Designing a minibinder against RimM

The binder covers a patch near the C-terminus of ribosome maturation factor RimM from a Candidatus Manganitrophaceae bacterium. The patch spans several strands and their neighboring loops, mixing hydrophobic and acidic side chains. Every structure and outcome described here is computed, and none has been measured.

Target sequence: MNEDLITIGKVLKPLGLQGEVKVALLTDFPERFDDLETVTVRRNEGDFFQLDIARVRHGAPFVYLSFVGLTDLAKVRPLQGALLQVPASERVVLREGRYFHSDLLGMDVYTTSGLVLGEISDIIETGSHDVLVVSNGTKEFMIPAHPKFVVSLDLLKKRIVIDPVEGLLDL

Starting binder: EKLEELIKELREIIENFKEDNIERFLKLAAKARKYAKNKKELKELAKIVSKFVEILFENGNYKGFKRAVQILKYLKKLEKKQ

A model of the two together, with the target as the first chain:
């Protein structure tokens, strides 16, 4: 029950005659479209409604959507220029602290000073915060997935930047 | 039984946490790992070690934290094999 909506895309134009639309991505996480069953379509402040998503096709930097019941050009033409919105809670659908474990494995890890630590090889669940296991082939680092240490997380670039405190890195 | 005795001692260290007991905890946990033979015992030990990981994190003892997490990682790996 979220009262706030966030915009994740904008309908640019119909594509073809079968009801597919080309959508500009306004989210850093385009894969989230794969899990959406419905989306709010907003044509202006007072003109919005929900549509059920039938198919998602990826083609960076765009995504191509079709909607249940809107199977021809005439039915999707009025959607041109509309914003695609979801509840704020769905923008950050990460199970254990705002990220999927499977999306984090293999990401490159840097410090704020530019030091390369390695890549995420494992994630260890604990009672409060998960622990990122970072390996460079010879050393392992154990970094709590906590805002105190994790400065930025970029799933598209496969990069995490951490701010190490004294003693966290065994240097 | 050896495992029950080790678990009891590990719980006592957690309840009366002192930095001087970190090394003892880690050695006992590594020993207890060798005696845990099934999924239930591994889960119980992992839960205890997870609690100690949290204590070390909250106290800013990152060297102990790393060692405790390494033990936890191994316990969870063994648990999956069950």
């Amino acid at each position: 029950m979220n009262e706030d909506l966030i915009t994740i895309g904008k309908v640019l134009k119909p594509l073809g005659l079968q009801g597919e639309v080309k959508v500009a991505l306004l989210t850093d996480f385009p894969e989230r479209f794969d899990d959406l069953e419905t989306v709010t379509v907003r044509r202006n402040e007072g003109d919005f409604f929900q549509l059920d998503i039938a198919r998602v096709r990826h083609g960076a930097p765009f995504v191509y959507l079709s909607f249940v019941g809107l199977t021809d050009l005439a039915k999707v033409r009025p959607l041109q220029g509309a914003l695609l919105q979801v509840p704020a809670s769905e923008r950050v659908v990460l199970r254990e602290g705002r990220y999927f474990h499977s999306d984090l494995l293999g990401m490159d890890v840097y410090t704020t000073s530019g030091l390369v630590l390695g890549e995420i090889s494992d994630i260890i669940e604990t009672g409060s915060h998960d622990v990122l296991v970072v390996s460079n082939g010879t050393k392992e680092f154990m970094i709590p997935a906590h805002p105190k240490f994790v400065v930025s997380l970029d799933l598209l670039k496969k990069r995490i930047v951490i701010d190490p405190v004294e003693g966290l890195l065994d240097l | 039984e050896k495992l029950e005795e080790l678990i009891k001692e590990l719980r006592e260290i957690i309840e009366n946490f002192k930095e001087d007991n970190i090394e003892r905890f880690l050695k006992l946990a590594a020993k207890a790992r060798k005696y845990a033979k099934n999924k239930k015992e591994l889960k119980e030990l992992a839960k205890i070690v997870s609690k100690f990981v949290e204590i070390l994190f909250e106290n800013g003892n990152y060297k102990g934290f790393k060692r405790a997490v390494q033990i936890l990682k191994y316990l969870k790996k063994l648990e999956k094999k069950q």

The 82-residue binder meets this surface with its third helix (Glu54, Phe57) and its fourth (Tyr62 to Lys76). Residues numbered above 120 are always the target's. Each step applies one or more swaps to the parent, the best design so far, and is compared with it.

Tyr62Arg/Gln70Met reduces predicted binding. The binder's Tyr62 lies against the target's Phe149, Val165, Gly167 and Leu168. Arginine forms a salt bridge with Glu166 but gives up Phe149 and Val165, while Met70 settles against Met142. The lost hydrophobic contact is the likely cost, though the swaps are not separated.

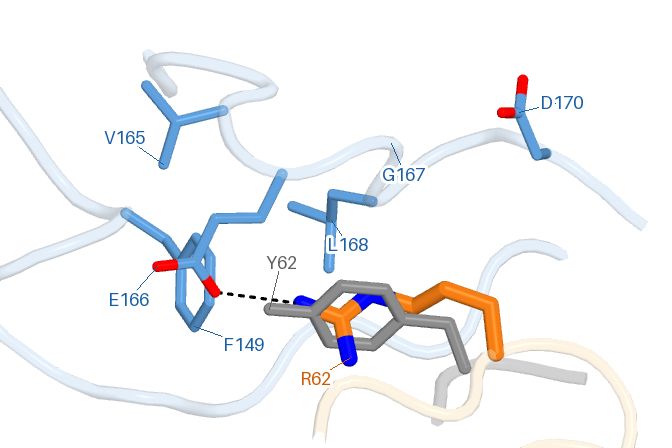
Tyr62Arg near Phe149, Val165 and Glu166, with the old binder overlaid on the new pose, the old side chain gray, the new one orange and target residues blue. Throughout, dashed lines are the polar contacts of just the one model drawn; the discussion ignores those that don't recur across predictions.

Val53Ala/Tyr62Phe/Gln70Pro comes out far behind in the prediction. No reliable complex emerges, so there are no new contacts to read. Val53 and Gln70 only graze the target in the parent, but a proline inside the fourth helix could distort the main binding element.

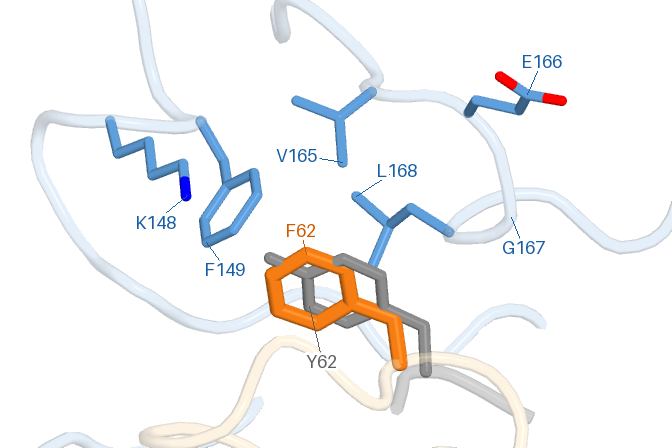
Tyr62Phe near Phe149, Val165 and Leu168, with the variant overlaid on the earlier pose.

With Val53Glu/Tyr62Asp, predicted affinity is much lower, and the binder's placement is again uncertain. Aspartate plausibly suits position 62 poorly, being short and charged where a ring covered hydrophobic residues. Both swaps also add negative charge facing an acidic surface.

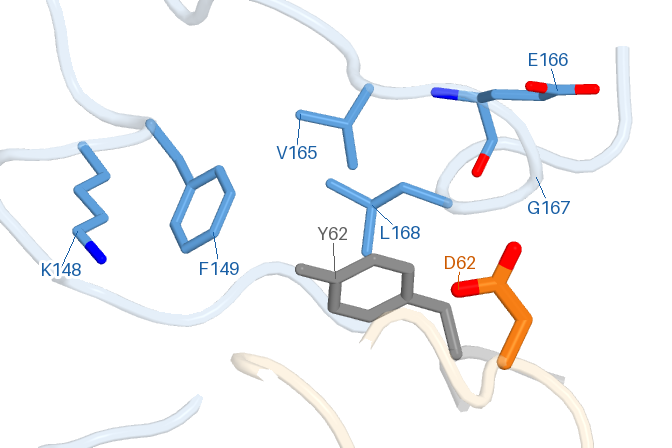
Tyr62Asp near Phe149, Val165 and Glu166.

Phe57Leu improves predicted binding. Leucine keeps the third helix against the target's Pro144 and Phe149 but drops the contact with His146, and the binder's Ser50 now reaches Thr126. The smaller side chain may let the helix seat more comfortably. This design becomes the parent.

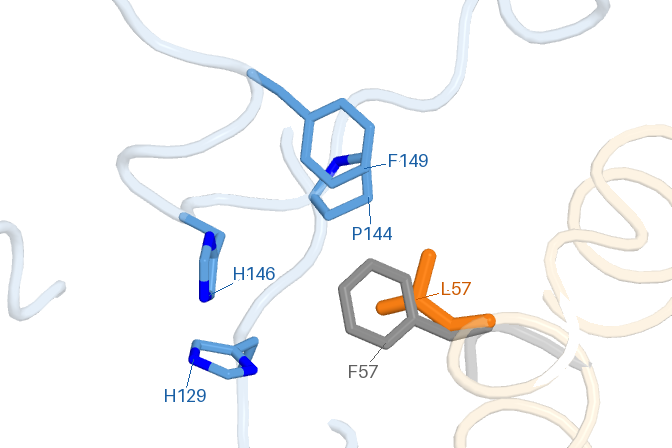
Phe57Leu beside Pro144, His146 and Phe149.

The modelled interaction gets weaker with Ser50Lys/Glu54Arg/Val69Ile. Lys50 stays on Thr126, but Arg54 loses the glutamate's hydrogen bond to the Ser128 backbone. Ile69 adds contact with Ile124, while Leu57 leaves Phe149 and Lys76 trades Ile124 for a salt bridge with Asp122. Either the lost bond or a shift caused by extra bulk could be responsible. The parent stays.

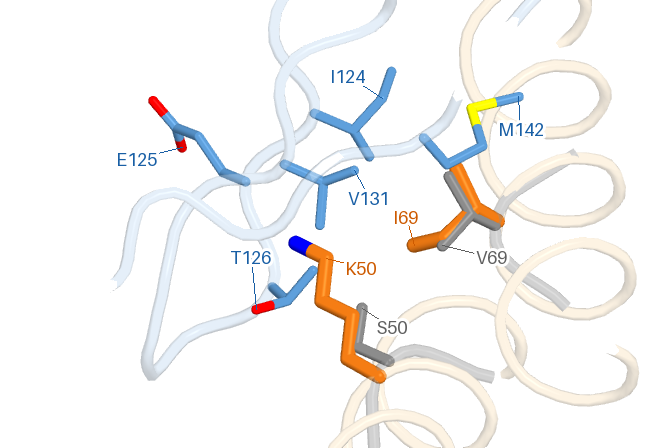
Val69Ile and Ser50Lys near Ile124, Thr126, Val131 and Met142.

Glu54Ser/Leu57Thr/Phe65Thr is predicted to be strongly deleterious, and yields no dependable binding mode. In the parent, Phe65 covers the target's Val131, Met142 and Pro144, with Leu57 alongside. Two small polar threonines probably leave that surface poorly covered, and serine may be too short to replace Glu54.

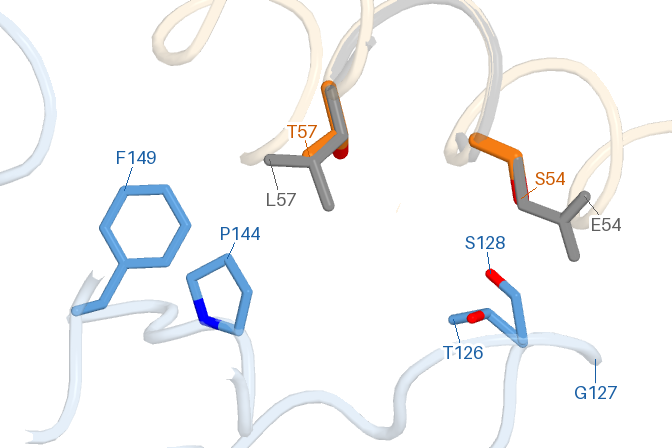
Glu54Ser and Leu57Thr near Ser128, Pro144 and Phe149, with the variant overlaid on the earlier pose.

Tyr62Phe alone leaves predicted binding essentially unchanged. Phenylalanine meets the same Phe149, Val165, Gly167 and Leu168, so the hydroxyl appears dispensable. That also points to the other swaps as the trouble in Val53Ala/Tyr62Phe/Gln70Pro. The parent keeps its tyrosine.

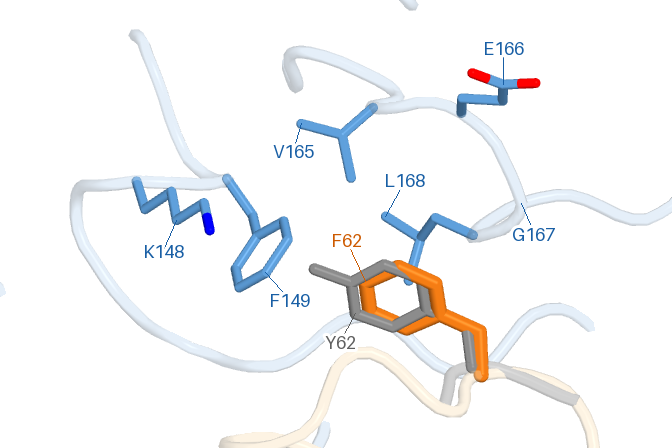
Tyr62Phe beside Phe149, Val165, Gly167 and Leu168.

Predicted affinity is higher with Lys66Arg/Lys73Arg. Lys66 had a salt bridge with Asp170 and a hydrogen bond to the Glu140 backbone. Arg66 instead bonds to the backbone of Gly167, Leu168 and Asp170, still lying against Met142. Arg73 keeps the salt bridge with Glu140 and adds one with Asp122. Elsewhere, Gln70 meets Met142 and Lys76 bonds to the Glu125 backbone, while Glu54 releases the Ser128 backbone.

Arginine's broad guanidinium group can engage several oxygens at once, which may explain the gain, though the credit belongs to the pair. Both swaps are carried forward.

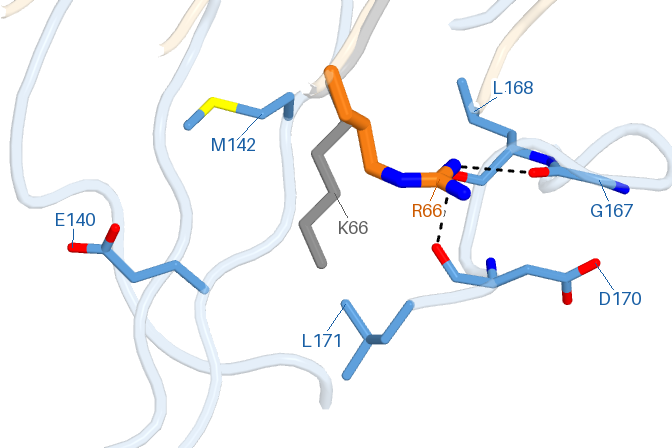
Lys66Arg among Glu140, Met142, Gly167, Leu168 and Asp170.

Leu57Asn/Arg66Lys/Arg73Lys comes out behind in the prediction. The lysines give up the bonds to the target's C-terminal loop and the bridge to Asp122, and Asn57 holds Pro144 but not Phe149. Glu54 regains backbone bonds at Gly127 and Ser128, apparently without making up the difference.

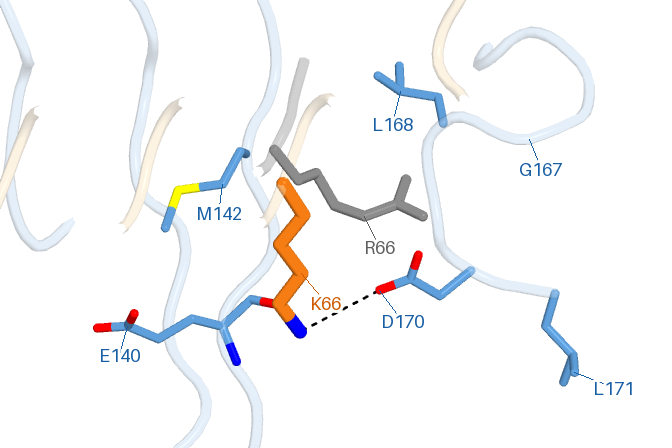
Arg66Lys near Glu140, Met142 and Asp170.

Arg66Phe/Arg73Trp weakens the modelled interaction. Phe66 rests on Met142 and Leu171, and Trp73 spreads over Ile124, Val133, Glu140 and Met142, with a hydrogen bond to Asp122. Yet position 73 loses its salt bridges and position 66 its backbone bonds. Broader contact seems a poor exchange for positive charge here.

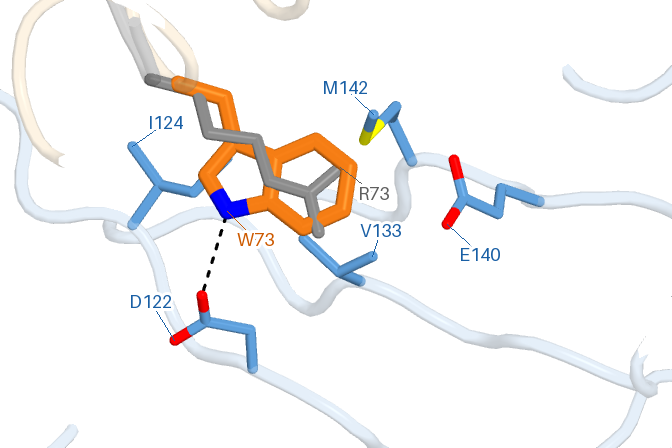
Arg73Trp against Asp122, Ile124, Val133, Glu140 and Met142.

For Lys40Arg/Arg66His/Lys76Glu, predicted binding is reduced. Position 40 has no lasting contact with the target in either form. His66 touches Met142 and Leu171 without arginine's hydrogen bonds. Glu76 largely withdraws from Ile124 and Glu125, perhaps repelled by the latter's like charge.

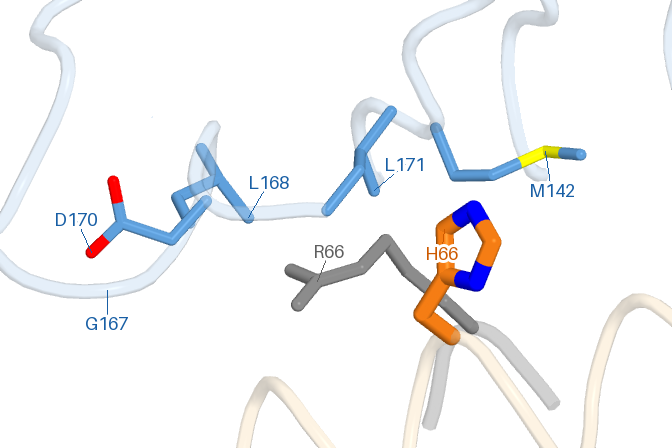
Arg66His near Met142, Asp170 and Leu171.

Tyr62Val/Val69Gln/Lys76Leu sharply lowers predicted affinity, and the binder finds no convincing position. Valine probably cannot span the site that Tyr62 fills, glutamine brings a polar group to Val131 and Met142, and leucine removes a positive charge beside Glu125. Their shares of the loss are unknown.

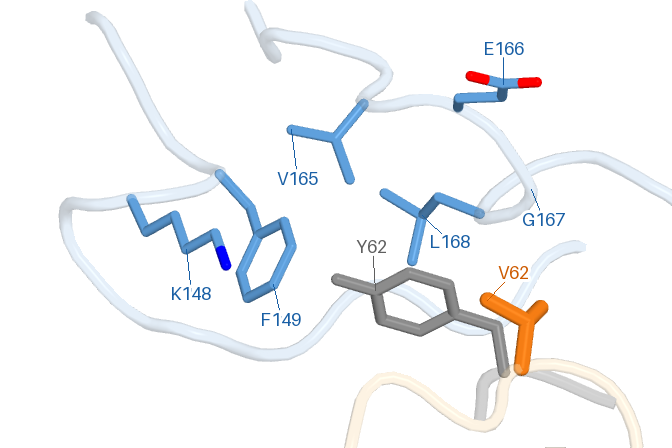
Tyr62Val near Phe149, Val165 and Leu168, with the variant overlaid on the earlier pose.

The modelled interaction is much weaker with Arg66Lys/Leu72Thr/Arg73Met. Lys66 forms a salt bridge with Asp170 but no backbone bonds. Met73 touches Ile124 and Val133 and cannot pair with Asp122 or Glu140, while Thr72 all but leaves Ile124. This end of the helix loses charge pairing and hydrophobic cover together, which may explain the size of the drop.

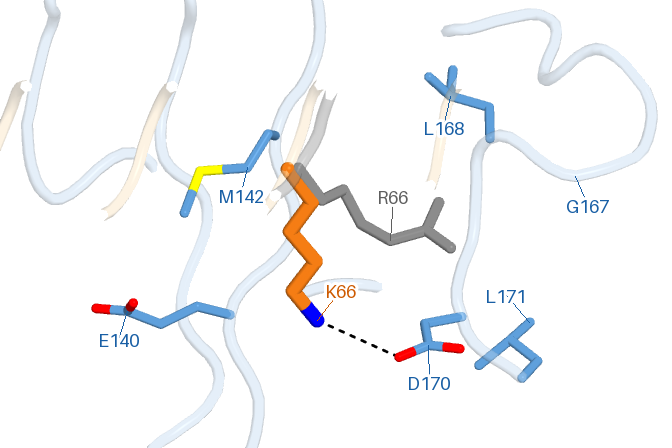
Arg66Lys beside Met142, Leu168 and Asp170.

Phe65Ile/Arg66Trp falls far behind in the prediction. Ile65 loses Val131 and Met142 and only brushes Pro144, and Trp66 lies on Met142 and Leu171 without bonding to the loop. Designs with phenylalanine or histidine at 66 make those same contacts and lose less, suggesting that removing Phe65 is costly, although tryptophan's bulk may contribute.

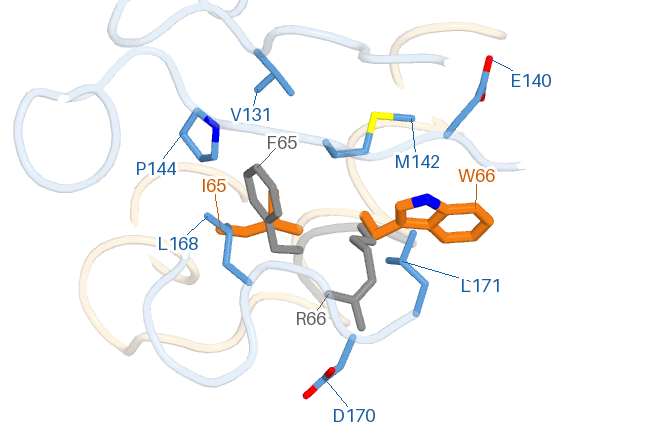
Arg66Trp and Phe65Ile near Val131, Met142, Pro144 and Leu171.

Arg66Lys/Gln70Ile/Arg73Leu is predicted to be deleterious. Lys66 returns to the Glu140 backbone, Ile70 scarcely reaches Met142, and Leu73 keeps only Ile124. Lys76 also loses its bond to Glu125. Once more, an uncharged residue at 73 leaves Asp122 and Glu140 without their salt bridges, a likely part of the cost.

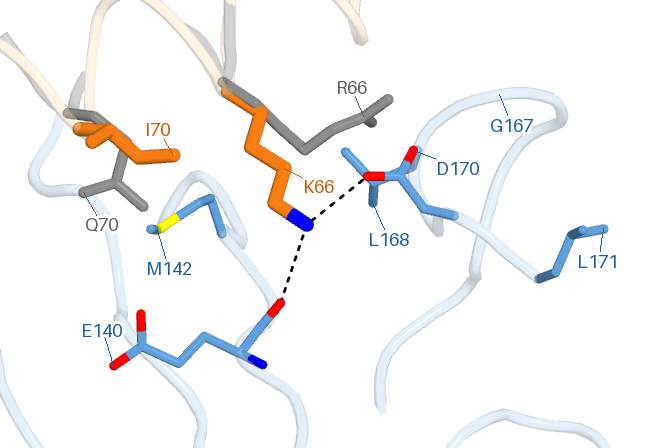
Arg66Lys and Gln70Ile near Glu140, Met142 and Asp170.

Leu57Lys/Gln70Leu is predicted to be about neutral. Lys57 keeps Pro144 and Phe149, presumably through its long aliphatic stem, and Leu70 takes over glutamine's contact with Met142. Arg66 loses its backbone bonds and touches Leu171 with no evident net penalty, so those bonds may not be the whole of its value. The parent is retained.

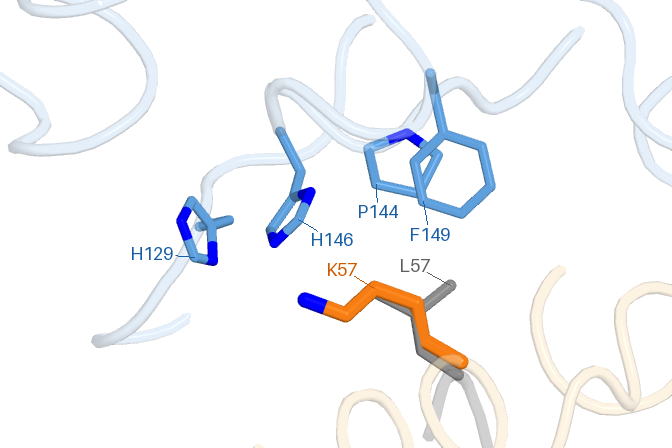
Leu57Lys beside Pro144 and Phe149.

Ser50Gly/Tyr62Phe/Val69Ala comes out ahead in the prediction. Gly50 nearly lets go of Thr126, Phe62 keeps the tyrosine's contacts, and Ala69 holds Met142 but leaves Val131. Meanwhile Glu54 gains a hydrogen bond to His129, Leu72 reaches Thr126 and Arg73 lies closer against Asp122, though Lys76 loses its backbone bond to Glu125. Since Tyr62Phe was neutral in an earlier parent, the smaller residues at 50 and 69 may be letting the helices settle, but neither is tested alone. All three swaps are kept.

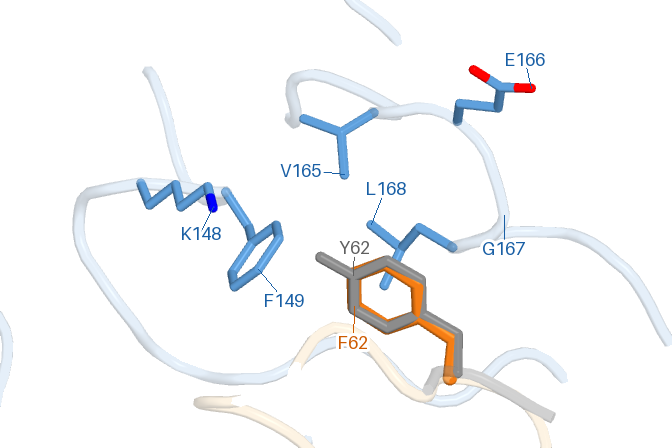
Tyr62Phe against Phe149, Val165, Gly167 and Leu168.

This design is the best overall, carrying Ser50Gly/Phe57Leu/Tyr62Phe/Lys66Arg/Val69Ala/Lys73Arg. Its predicted binding is greatly improved over the start, and its interface is modelled with confidence.

Final binder: EKLEELIKELREIIENFKEDNIERFLKLAAKARKYAKNKKELKELAKIVGKFVEILLENGNFKGFRRAAQILRYLKKLEKKQ

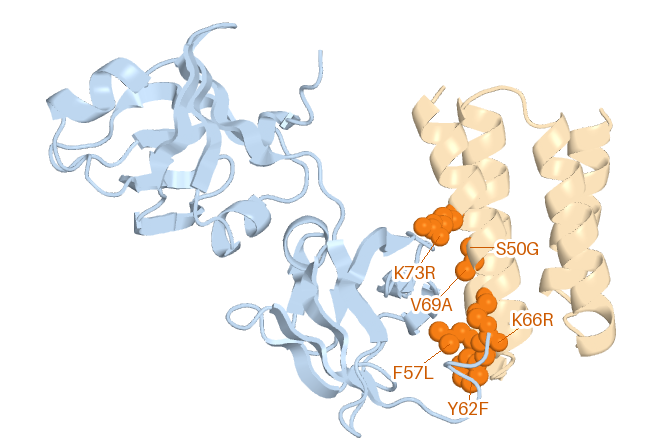
The final complex, with the target pale blue, the binder pale orange and side chains that differ from the start as orange spheres.

The predictions favor a binder whose fourth helix sets hydrophobic side chains among positive ones. Position 62 suits an aromatic ring, tyrosine or phenylalanine, over the target's Phe149, Val165 and Leu168. Phe65 covers Val131, Met142 and Pro144, and Leu72 covers Ile124. Arginines are favored together at 66, facing the loop from Gly167 to Asp170, and at 73, between Asp122 and Glu140, with Lys76 beside Glu125. On the third helix, Glu54 bonds to Ser128 and His129, and leucine is preferred to phenylalanine at 57, where lysine also appears tolerated. Small residues at 50 and 69 are favored in combination.

The predictions disfavor charged or small residues at 62, smaller replacements for Phe65 or Leu72, aromatics at 66, uncharged residues at 73, glutamate at 76 and proline within the fourth helix. These warnings all come from combined swaps, so they are firmest where the pattern recurs, at 62, 65, 66 and 73.